# Mutating a minibinder against an archaeal adenylyltransferase

The target was an archaeal nicotinamide-nucleotide adenylyltransferase, an enzyme of NAD biosynthesis. Its binding site spanned helices, strands and loops, mixing hydrophobic side chains with charged ones.

Target sequence: MSVALLPGRFQPFHRGHLAIAQTAVTDGHELLVMIGSAQEAATWENPFSAGERREMVAAGMAATGLSPRAIVAVEDIDDYDRWVAHVVARLGPFDCVYSANALVQRLFGTAGYPVIAPELQNRREWEGGAIRQALAVAGAWETALQPEVAALVLRYGGPERLRSLAPG

Starting 66-residue minibinder: MSPDLREARRLYRRLLRQARRPRTRRKLRRDYDWFVGGSGASDALVLEHFEDAAFYNIDDVLTLFY

Predicted starting complex, target first:
């Protein structure tokens, strides 16, 4: 079975990420999930730790019967020319990449990987920045998340965390 | 310079002026330099990168992922 890398920050894991994961499985791939920027936590742009993000991904995928080969957190490095090798060293081999991110698409594409750019659903509503903003202002953030993930966000104190981290 | 690259540079410069954190400015510069300095990316892909940063959240440019 072909292995598809699903890279993301998952800040938080949302229905957009789930839709991409489901597409990759429907296309016949086993999932390998990468939590990027693993070193980032407790900032407005990266409020949840890698551990919290791993729990959200695992819960969200399990709730829909998705069973990834692994969920692996990977820290950034400042050298894009070495970045793909850095990823492969930590996750092992995979056959293709599912990503809508232009930088990720170019990095893996230059390294010779097939990159599938899925059609994104509800891009405005199912987008990490919009969800984090809604958390901070008590907006409608729960509809973008599976109930199992929303419960984790509440357990982590997500609304208060985002409110306290919000710039000015 | 192509129209796409000209627009990408305009957005990049605007984002640099709007960025509140030195880390965000450093990432923006690294991304721009990498894209135009040898990545082989099309001008349209470079524009897409900076259009996404300008449209969504400047801090999404700090990460490699959706």
């Amino acid at each position: 079975m072909s292995v598809a890398l699903l890279p993301g920050r998952f800040q938080p894991f949302h229905r957009g990420h789930l839709a991409i994961a489901q597409t990759a499985v429907t296309d016949g791939h086993e999932l390998l999930v990468m939590i990027g920027s693993a070193q980032e936590a407790a900032t407005w742009e990266n409020p949840f730790s890698a551990g919290e993000r791993r729990e959200m991904v695992a819960a969200g995928m399990a709730a829909t019967g998705l069973s990834p080969r692994a969920i692996v957190a990977v820290e950034d490095i400042d050298d894009y020319d070495r970045w793909v090798a850095h990823v492969v060293a930590r996750l092992g081999p995979f056959d293709c990449v599912y990503s809508a991110n232009a930088l990720v698409q170019r990095l893996f594409g230059t390294a010779g990987y097939p990159v599938i750019a899925p059609e994104l659903q509800n891009r405005r509503e199912w987008e990490g920045g919009a969800i984090r903003q809604a958390l901070a202002v008590a907006g409608a953030w729960e509809t973008a998340l599976q109930p199992e993930v929303a419960a984790l966000v509440l357990r982590y104190g997500g609304p208060e965390r985002l409110r306290s981290l919000a710039p000015g | 310079m192509s129209p796409d690259l000209r627009e990408a540079r305009r957005l990049y410069r605007r984002l640099l002026r709007q960025a509140r954190r030195p880390r965000t400015r450093r990432k923006l510069r690294r991304d721009y330099d990498w894209f135009v300095g040898g990545s082989g990316a099309s001008d349209a892909l470079v524009l897409e990168h900076f259009e996404d940063a300008a449209f969504y959240n400047i801090d999404d440019v700090l990460t490699l992922f959706y």

All structures and binding effects described here came from computation, not measurement. Each candidate added one binder mutation to the incumbent, the best design so far, and was compared with it. Only mutations that improved the prediction were carried forward.

## Candidate 1: p.Trp34Lys

Trp34, in the binder's second helix, lay against target Tyr80, Leu103, Arg106 and Leu107. With lysine there, predicted binding was far weaker, and the complex could not be modelled reliably. A flexible, charged chain was probably a poor substitute for a broad ring on this largely hydrophobic patch.

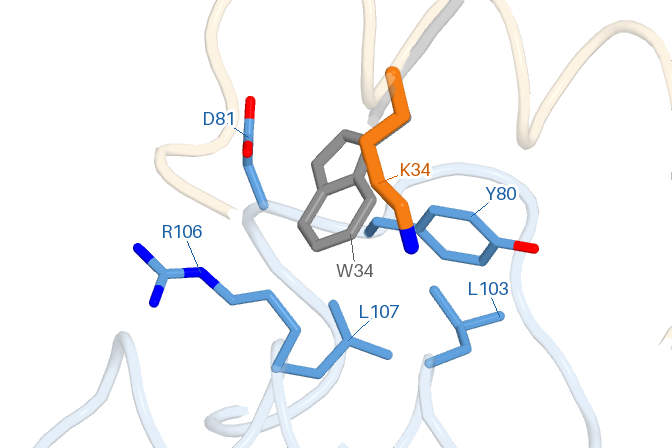
The p.Trp34Lys variant is overlaid on the earlier pose, with the old side chain gray, the new one orange, and target residues including Tyr80 and Leu103 blue. The close-ups each come from a single predicted structure, whose polar contacts are dashed; the text goes by what most predictions agree on, which may be fewer bonds.

## Candidate 2: p.Asp60Trp

Asp60, in the binder's C-terminal loop, formed salt bridges with target Arg9 and Arg132 but also sat near the negative Glu127. Tryptophan was predicted to be tolerated, without advantage. It rested against target Asn101, and this packing, with less charge repulsion, may have offset the lost bridges.

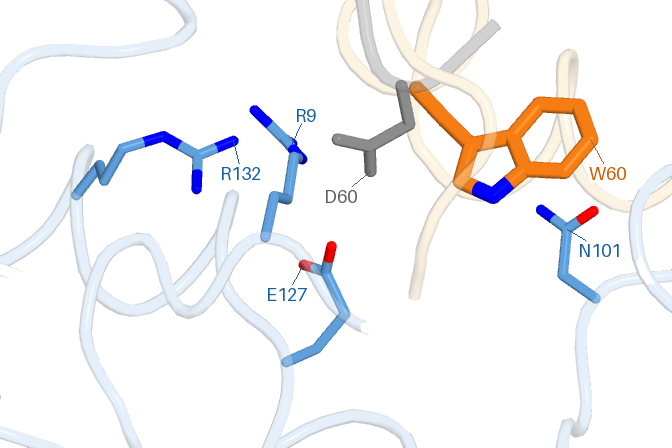
Binder p.Asp60Trp is shown with target Arg9, Asn101, Glu127 and Arg132.

## Candidate 3: p.Arg30Val

From the second helix, binder Arg30 leaned on target Tyr80 and Asp78, pairing its charge with the latter. Computed binding went down with valine, and the binder's placement became uncertain. A short, neutral side chain could not keep the salt bridge, which likely contributed.

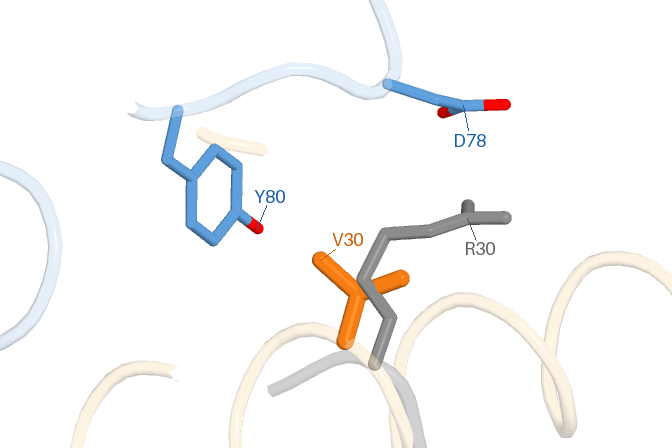
Target Asp78 and Tyr80 appear beside p.Arg30Val.

## Candidate 4: p.Phe65Tyr

Near the binder's C terminus, Phe65 occupied a pocket lined by target Pro7, Gly8, Arg9, Met34, Gly36, Trp83 and Val104. Tyrosine brought a large predicted loss, with no dependable bound structure. The pocket may have offered neither room nor a hydrogen-bond partner for the added hydroxyl.

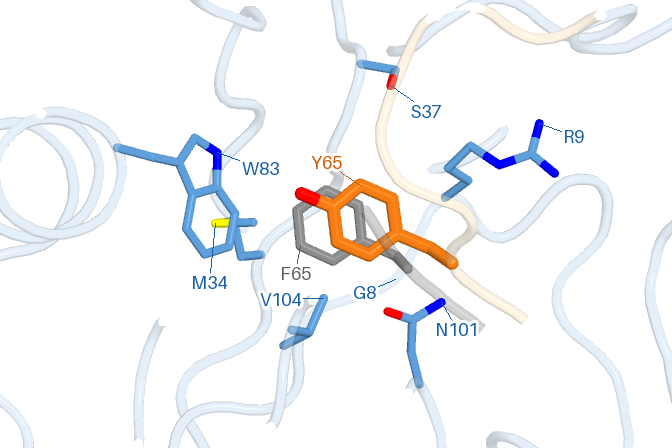
Binder p.Phe65Tyr is drawn among target residues including Met34, Trp83 and Val104.

## Candidate 5: p.Tyr56Glu

Binder loop residue Tyr56 touched target Arg123 and Glu127, hydrogen-bonding to the arginine. Glutamate left predicted binding about the same. It lost the Arg123 contacts and lay against Glu127 despite their like charges, suggesting that this position contributed little.

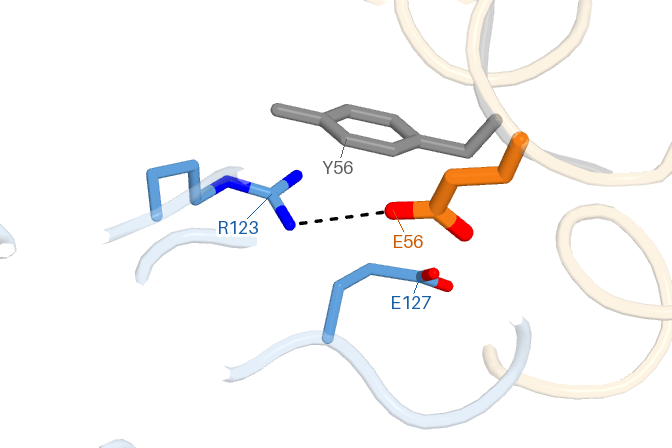
Target Arg123 and Glu127 are shown with p.Tyr56Glu.

## Candidate 6: p.Asp60Pro

Proline replaced binder Asp60, the partner of target Arg9 and Arg132. This candidate was less likely to bind, by the model, and had no well-defined placement. Since tryptophan had also removed the charge, the likelier cause was proline's constraint on the loop backbone.

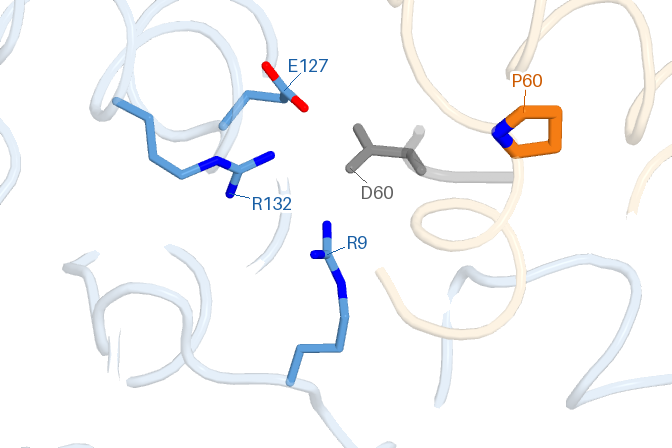
The p.Asp60Pro variant is overlaid on the earlier pose near target Arg9, Glu127 and Arg132.

## Candidate 7: p.Phe65Arg

Arginine took the place of binder Phe65, whose ring sat by target Pro7, Met34 and Trp83. Computed binding fell sharply, and no reliable complex emerged. Burying a positive charge in a mostly nonpolar pocket, next to target Arg9, was probably costly.

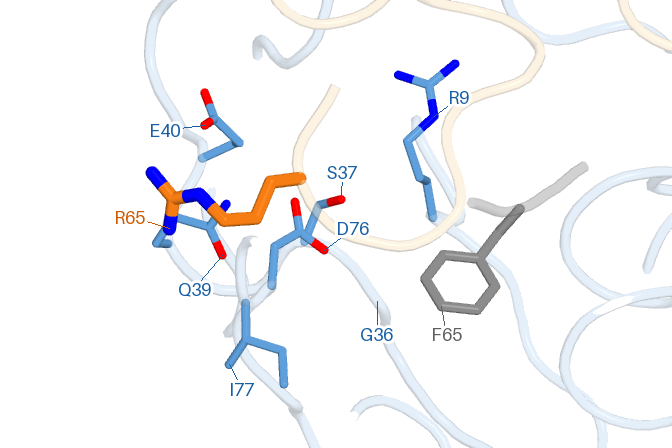
The p.Phe65Arg variant is superimposed on the earlier pose, with target residues including Arg9, Glu40 and Asp76.

## Candidate 8: p.Arg23Pro

Binder Arg23, at the beginning of the second helix, made a salt bridge with target Glu40. Predicted binding was essentially unchanged with proline, which made no lasting target contact. The bridge seemed dispensable, and proline often fits a helix's first turn.

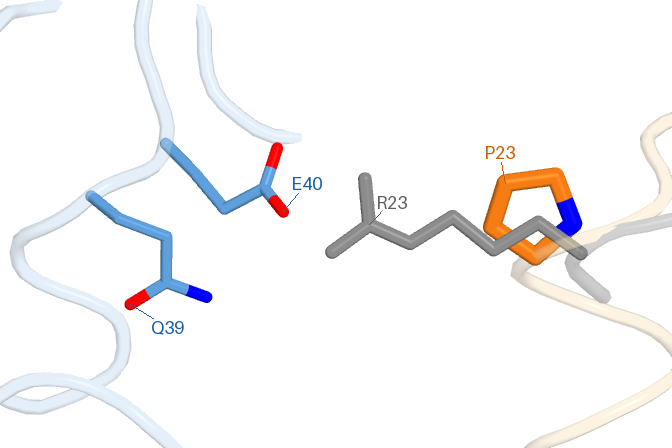
Binder p.Arg23Pro appears with target Gln39 and Glu40.

## Candidate 9: p.Asp31Ala

Further along that helix, binder Asp31 hydrogen-bonded to target Tyr80. Alanine was predicted to be damaging and left the bound arrangement in doubt. Its methyl group could not make the bond, which may have helped position the helix.

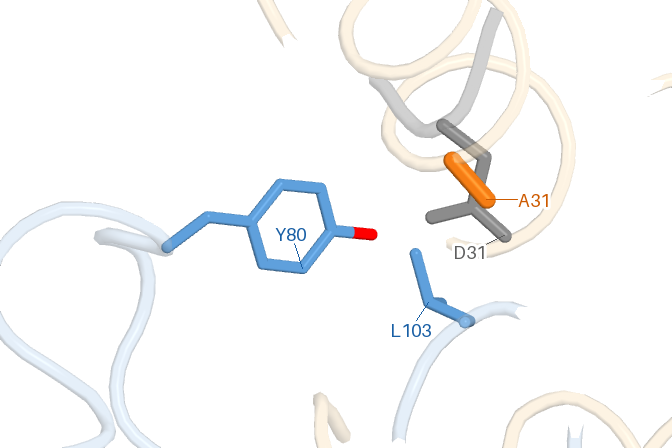
Target Tyr80 and Leu103 are drawn alongside p.Asp31Ala.

## Candidate 10: p.Phe35Leu

Phe35, also in the binder's second helix, rested on target Leu103 and Arg106. Leucine gave a large predicted gain, and this candidate became the incumbent. Leu35 kept both partners, while neighbouring binder Trp34 now reached target Thr110. The smaller hydrophobic side chain may have let the helix settle more comfortably.

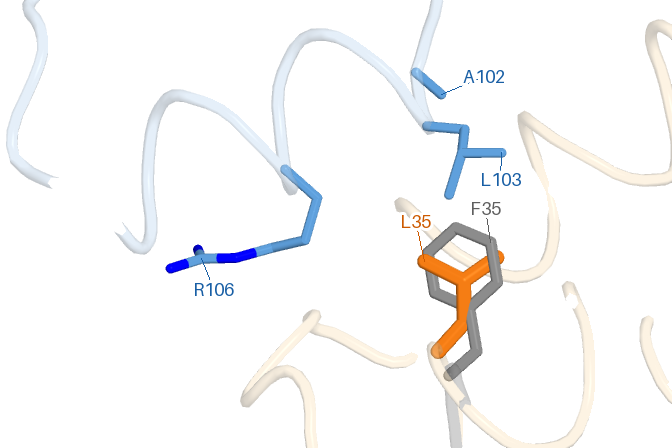
Binder p.Phe35Leu is shown with target Ala102, Leu103 and Arg106.

## Candidate 11: p.Phe65Glu

Binder Phe65, in the pocket around target Pro7 and Met34, was changed to glutamate. Predicted binding was weaker. Glu65 formed a salt bridge with target Arg9 and a backbone hydrogen bond with Asn101, but these apparently did not repay the lost ring packing.

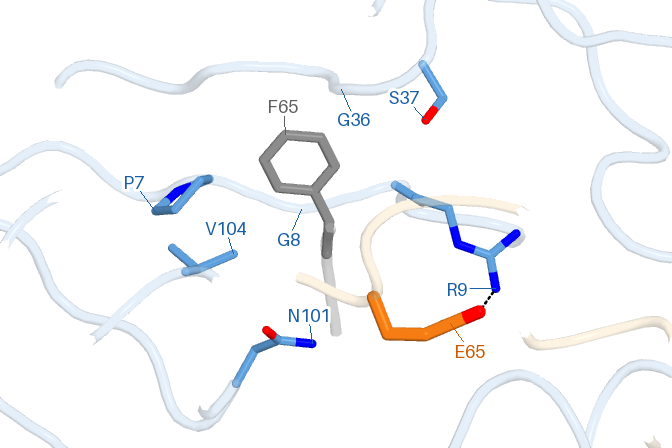
Target residues including Pro7, Arg9 and Asn101 appear around p.Phe65Glu.

## Candidate 12: p.Ser42Pro

Ser42, in the loop between the binder's second and third helices, had no persistent target contact. Computed binding went up with proline, which joined Leu35 in the incumbent. Pro42 only grazed target Arg106, but binder Ser39 and the Gly40 backbone gained hydrogen bonds to that arginine, while Trp34 lost its contact with target Thr110. Proline plausibly stiffened the loop in a useful shape.

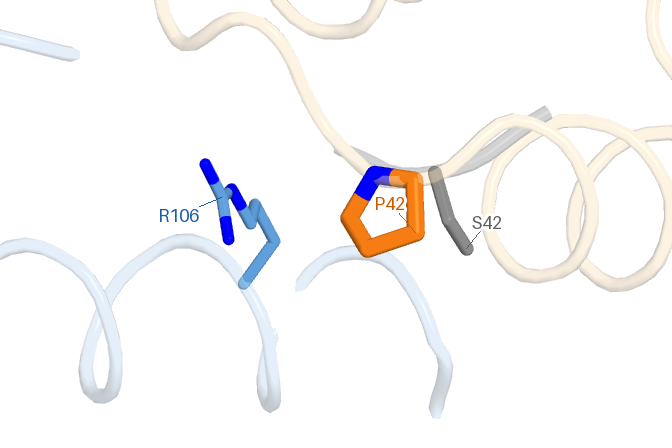
Binder p.Ser42Pro is drawn beside target Arg106.

## Candidate 13: p.Trp34His

In the incumbent, Trp34 covered target Tyr80, Leu103, Arg106 and Leu107 and hydrogen-bonded to Asp81. Histidine was predicted to be highly damaging, with no trustworthy placement. Like lysine, this smaller, more polar ring probably lacked the hydrophobic surface that the patch needed.

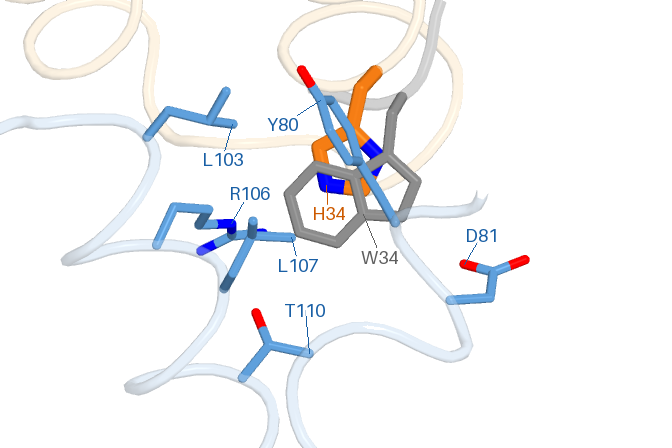
Binder p.Trp34His appears among target residues including Tyr80, Asp81 and Leu107.

## Candidate 14: p.Leu45Asp

Leu45, in the binder's third helix, nestled against target Ala102 and Arg106. With aspartate, the design was much less likely to bind, by the model. Asp45 merely brushed both residues, suggesting that nonpolar packing mattered more here than offering the arginine an opposite charge.

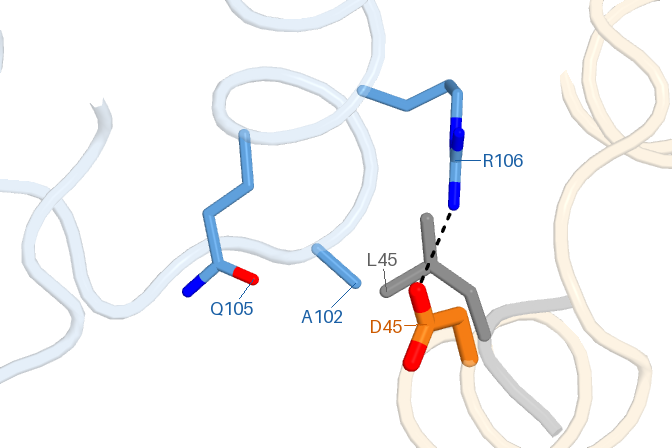
Target Ala102, Gln105 and Arg106 are shown with p.Leu45Asp.

## Candidate 15: p.Phe55Asn

At the end of the third helix, binder Phe55 lay against target Arg124. Asparagine was predicted to be advantageous and was carried forward. Asn55 made a backbone hydrogen bond with Arg124, and binder Tyr56 gained packing there while losing its hydrogen bond to target Arg123. Contacts also shifted at binder Arg30, Asp31 and Leu64, so the new bond may have been only part of the reason.

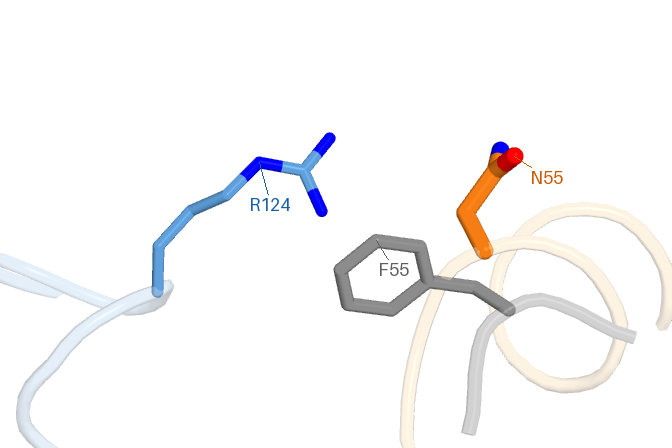
Binder p.Phe55Asn appears next to target Arg124.

## Candidate 16: p.Leu64Gly

Leu64, in the binder's C-terminal loop, contacted target Tyr80, Trp83, Leu103, Val104 and Leu107. Predicted binding was stronger with glycine, giving a new incumbent. Gly64 only skimmed target Asn101 and Val104. Binder Arg30 also lost a hydrogen bond to target Tyr80, and binder Asp31 its packing with target Leu103. These contacts did not explain the gain, though extra backbone freedom might have eased strain.

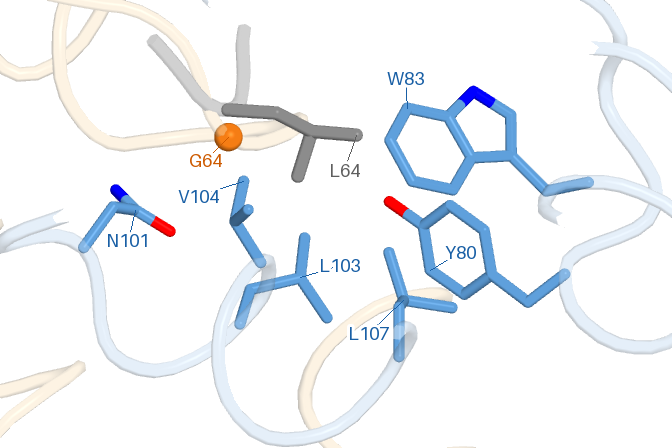
Target residues including Trp83, Asn101 and Val104 are drawn around p.Leu64Gly.

## Candidate 17: p.Phe65Thr

Binder Phe65 now sat against target Pro7, Gly8, Arg9, Met34 and Gly36. Threonine sent computed binding steeply down. It made only glancing contact with target Arg9 and Val104, and binder Arg21 and Asn57 lost contacts too. It was probably too small and polar to anchor the loop.

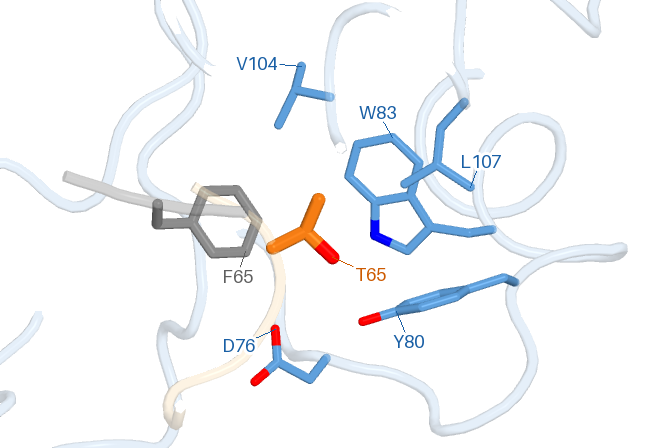
For p.Phe65Thr, the old binder is overlaid on the new pose, with target residues including Tyr80, Trp83 and Val104.

## Candidate 18: p.His49Trp

His49, in the binder's third helix, met target Ala102 and Leu103. The change to tryptophan produced a large predicted loss and no convincing bound arrangement. The bulkier ring may not have fitted between the binder and target helices.

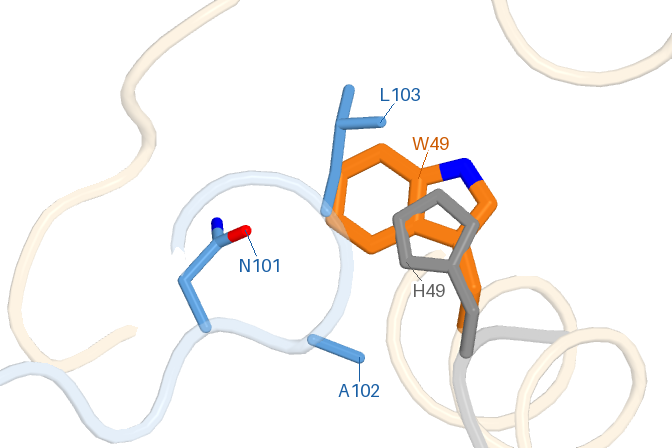
Binder p.His49Trp is shown with target Asn101, Ala102 and Leu103.

## Candidate 19: p.Val61Leu

Binder loop residue Val61 made a backbone hydrogen bond with target Asn101. Leucine weakened predicted binding and held no stable target contact. Binder Asn57 also lost hydrogen bonds to target Glu127 and Arg132, although binder Arg30 gained one to the target's Asp78 backbone. The longer side chain may have shifted the loop.

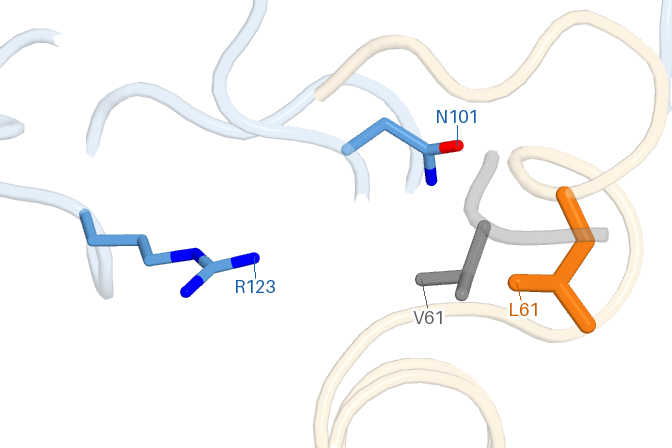
Target Asn101 and Arg123 appear with p.Val61Leu.

## The resulting design

The best design overall was candidate 16, carrying p.Phe35Leu/p.Ser42Pro/p.Phe55Asn/p.Leu64Gly. Its predicted binding was far stronger than the starting design's, and its interface was modelled with confidence.

Final sequence: MSPDLREARRLYRRLLRQARRPRTRRKLRRDYDWLVGGSGAPDALVLEHFEDAANYNIDDVLTGFY

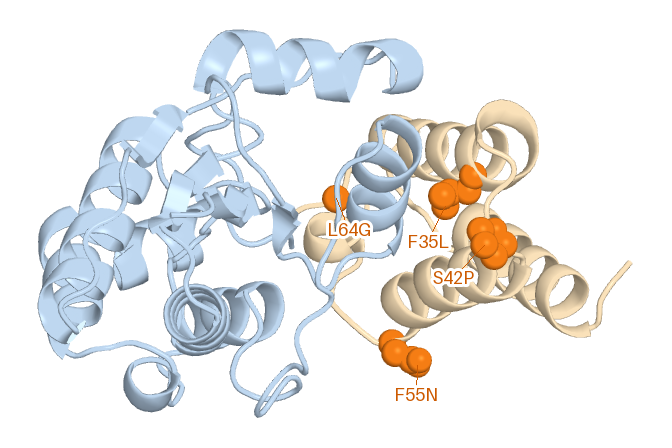
The whole final complex shows the target in pale blue and the binder in pale orange, with side chains that differ from the start as orange spheres.

## What this target wants from a binder

The predictions favored two aromatic anchors on the binder: Trp34 on the patch formed by target Tyr80, Leu103 and Leu107, and Phe65 in the pocket by target Pro7 and Met34. Every replacement tried at either position brought a predicted loss, even the closely related tyrosine at 65.

Against the target helix bearing Ala102, Leu103 and Arg106, the model preferred medium-sized binder side chains: leucine at 35 and 45, and histidine at 49. It also favored keeping binder Arg30 and Asp31 as polar partners for target Asp78 and Tyr80. Around the loops, it preferred proline at binder position 42, asparagine at 55, valine at 61 and glycine at 64, probably for their effects on backbone shape.

Binder positions 23, 56 and 60 each tolerated a very different side chain, so a modelled salt bridge or hydrogen bond did not always mark an essential residue. The predictions argued against shrinking or charging the anchors, placing an acid at 45, adding bulk at 49 or 61, and putting proline at 60.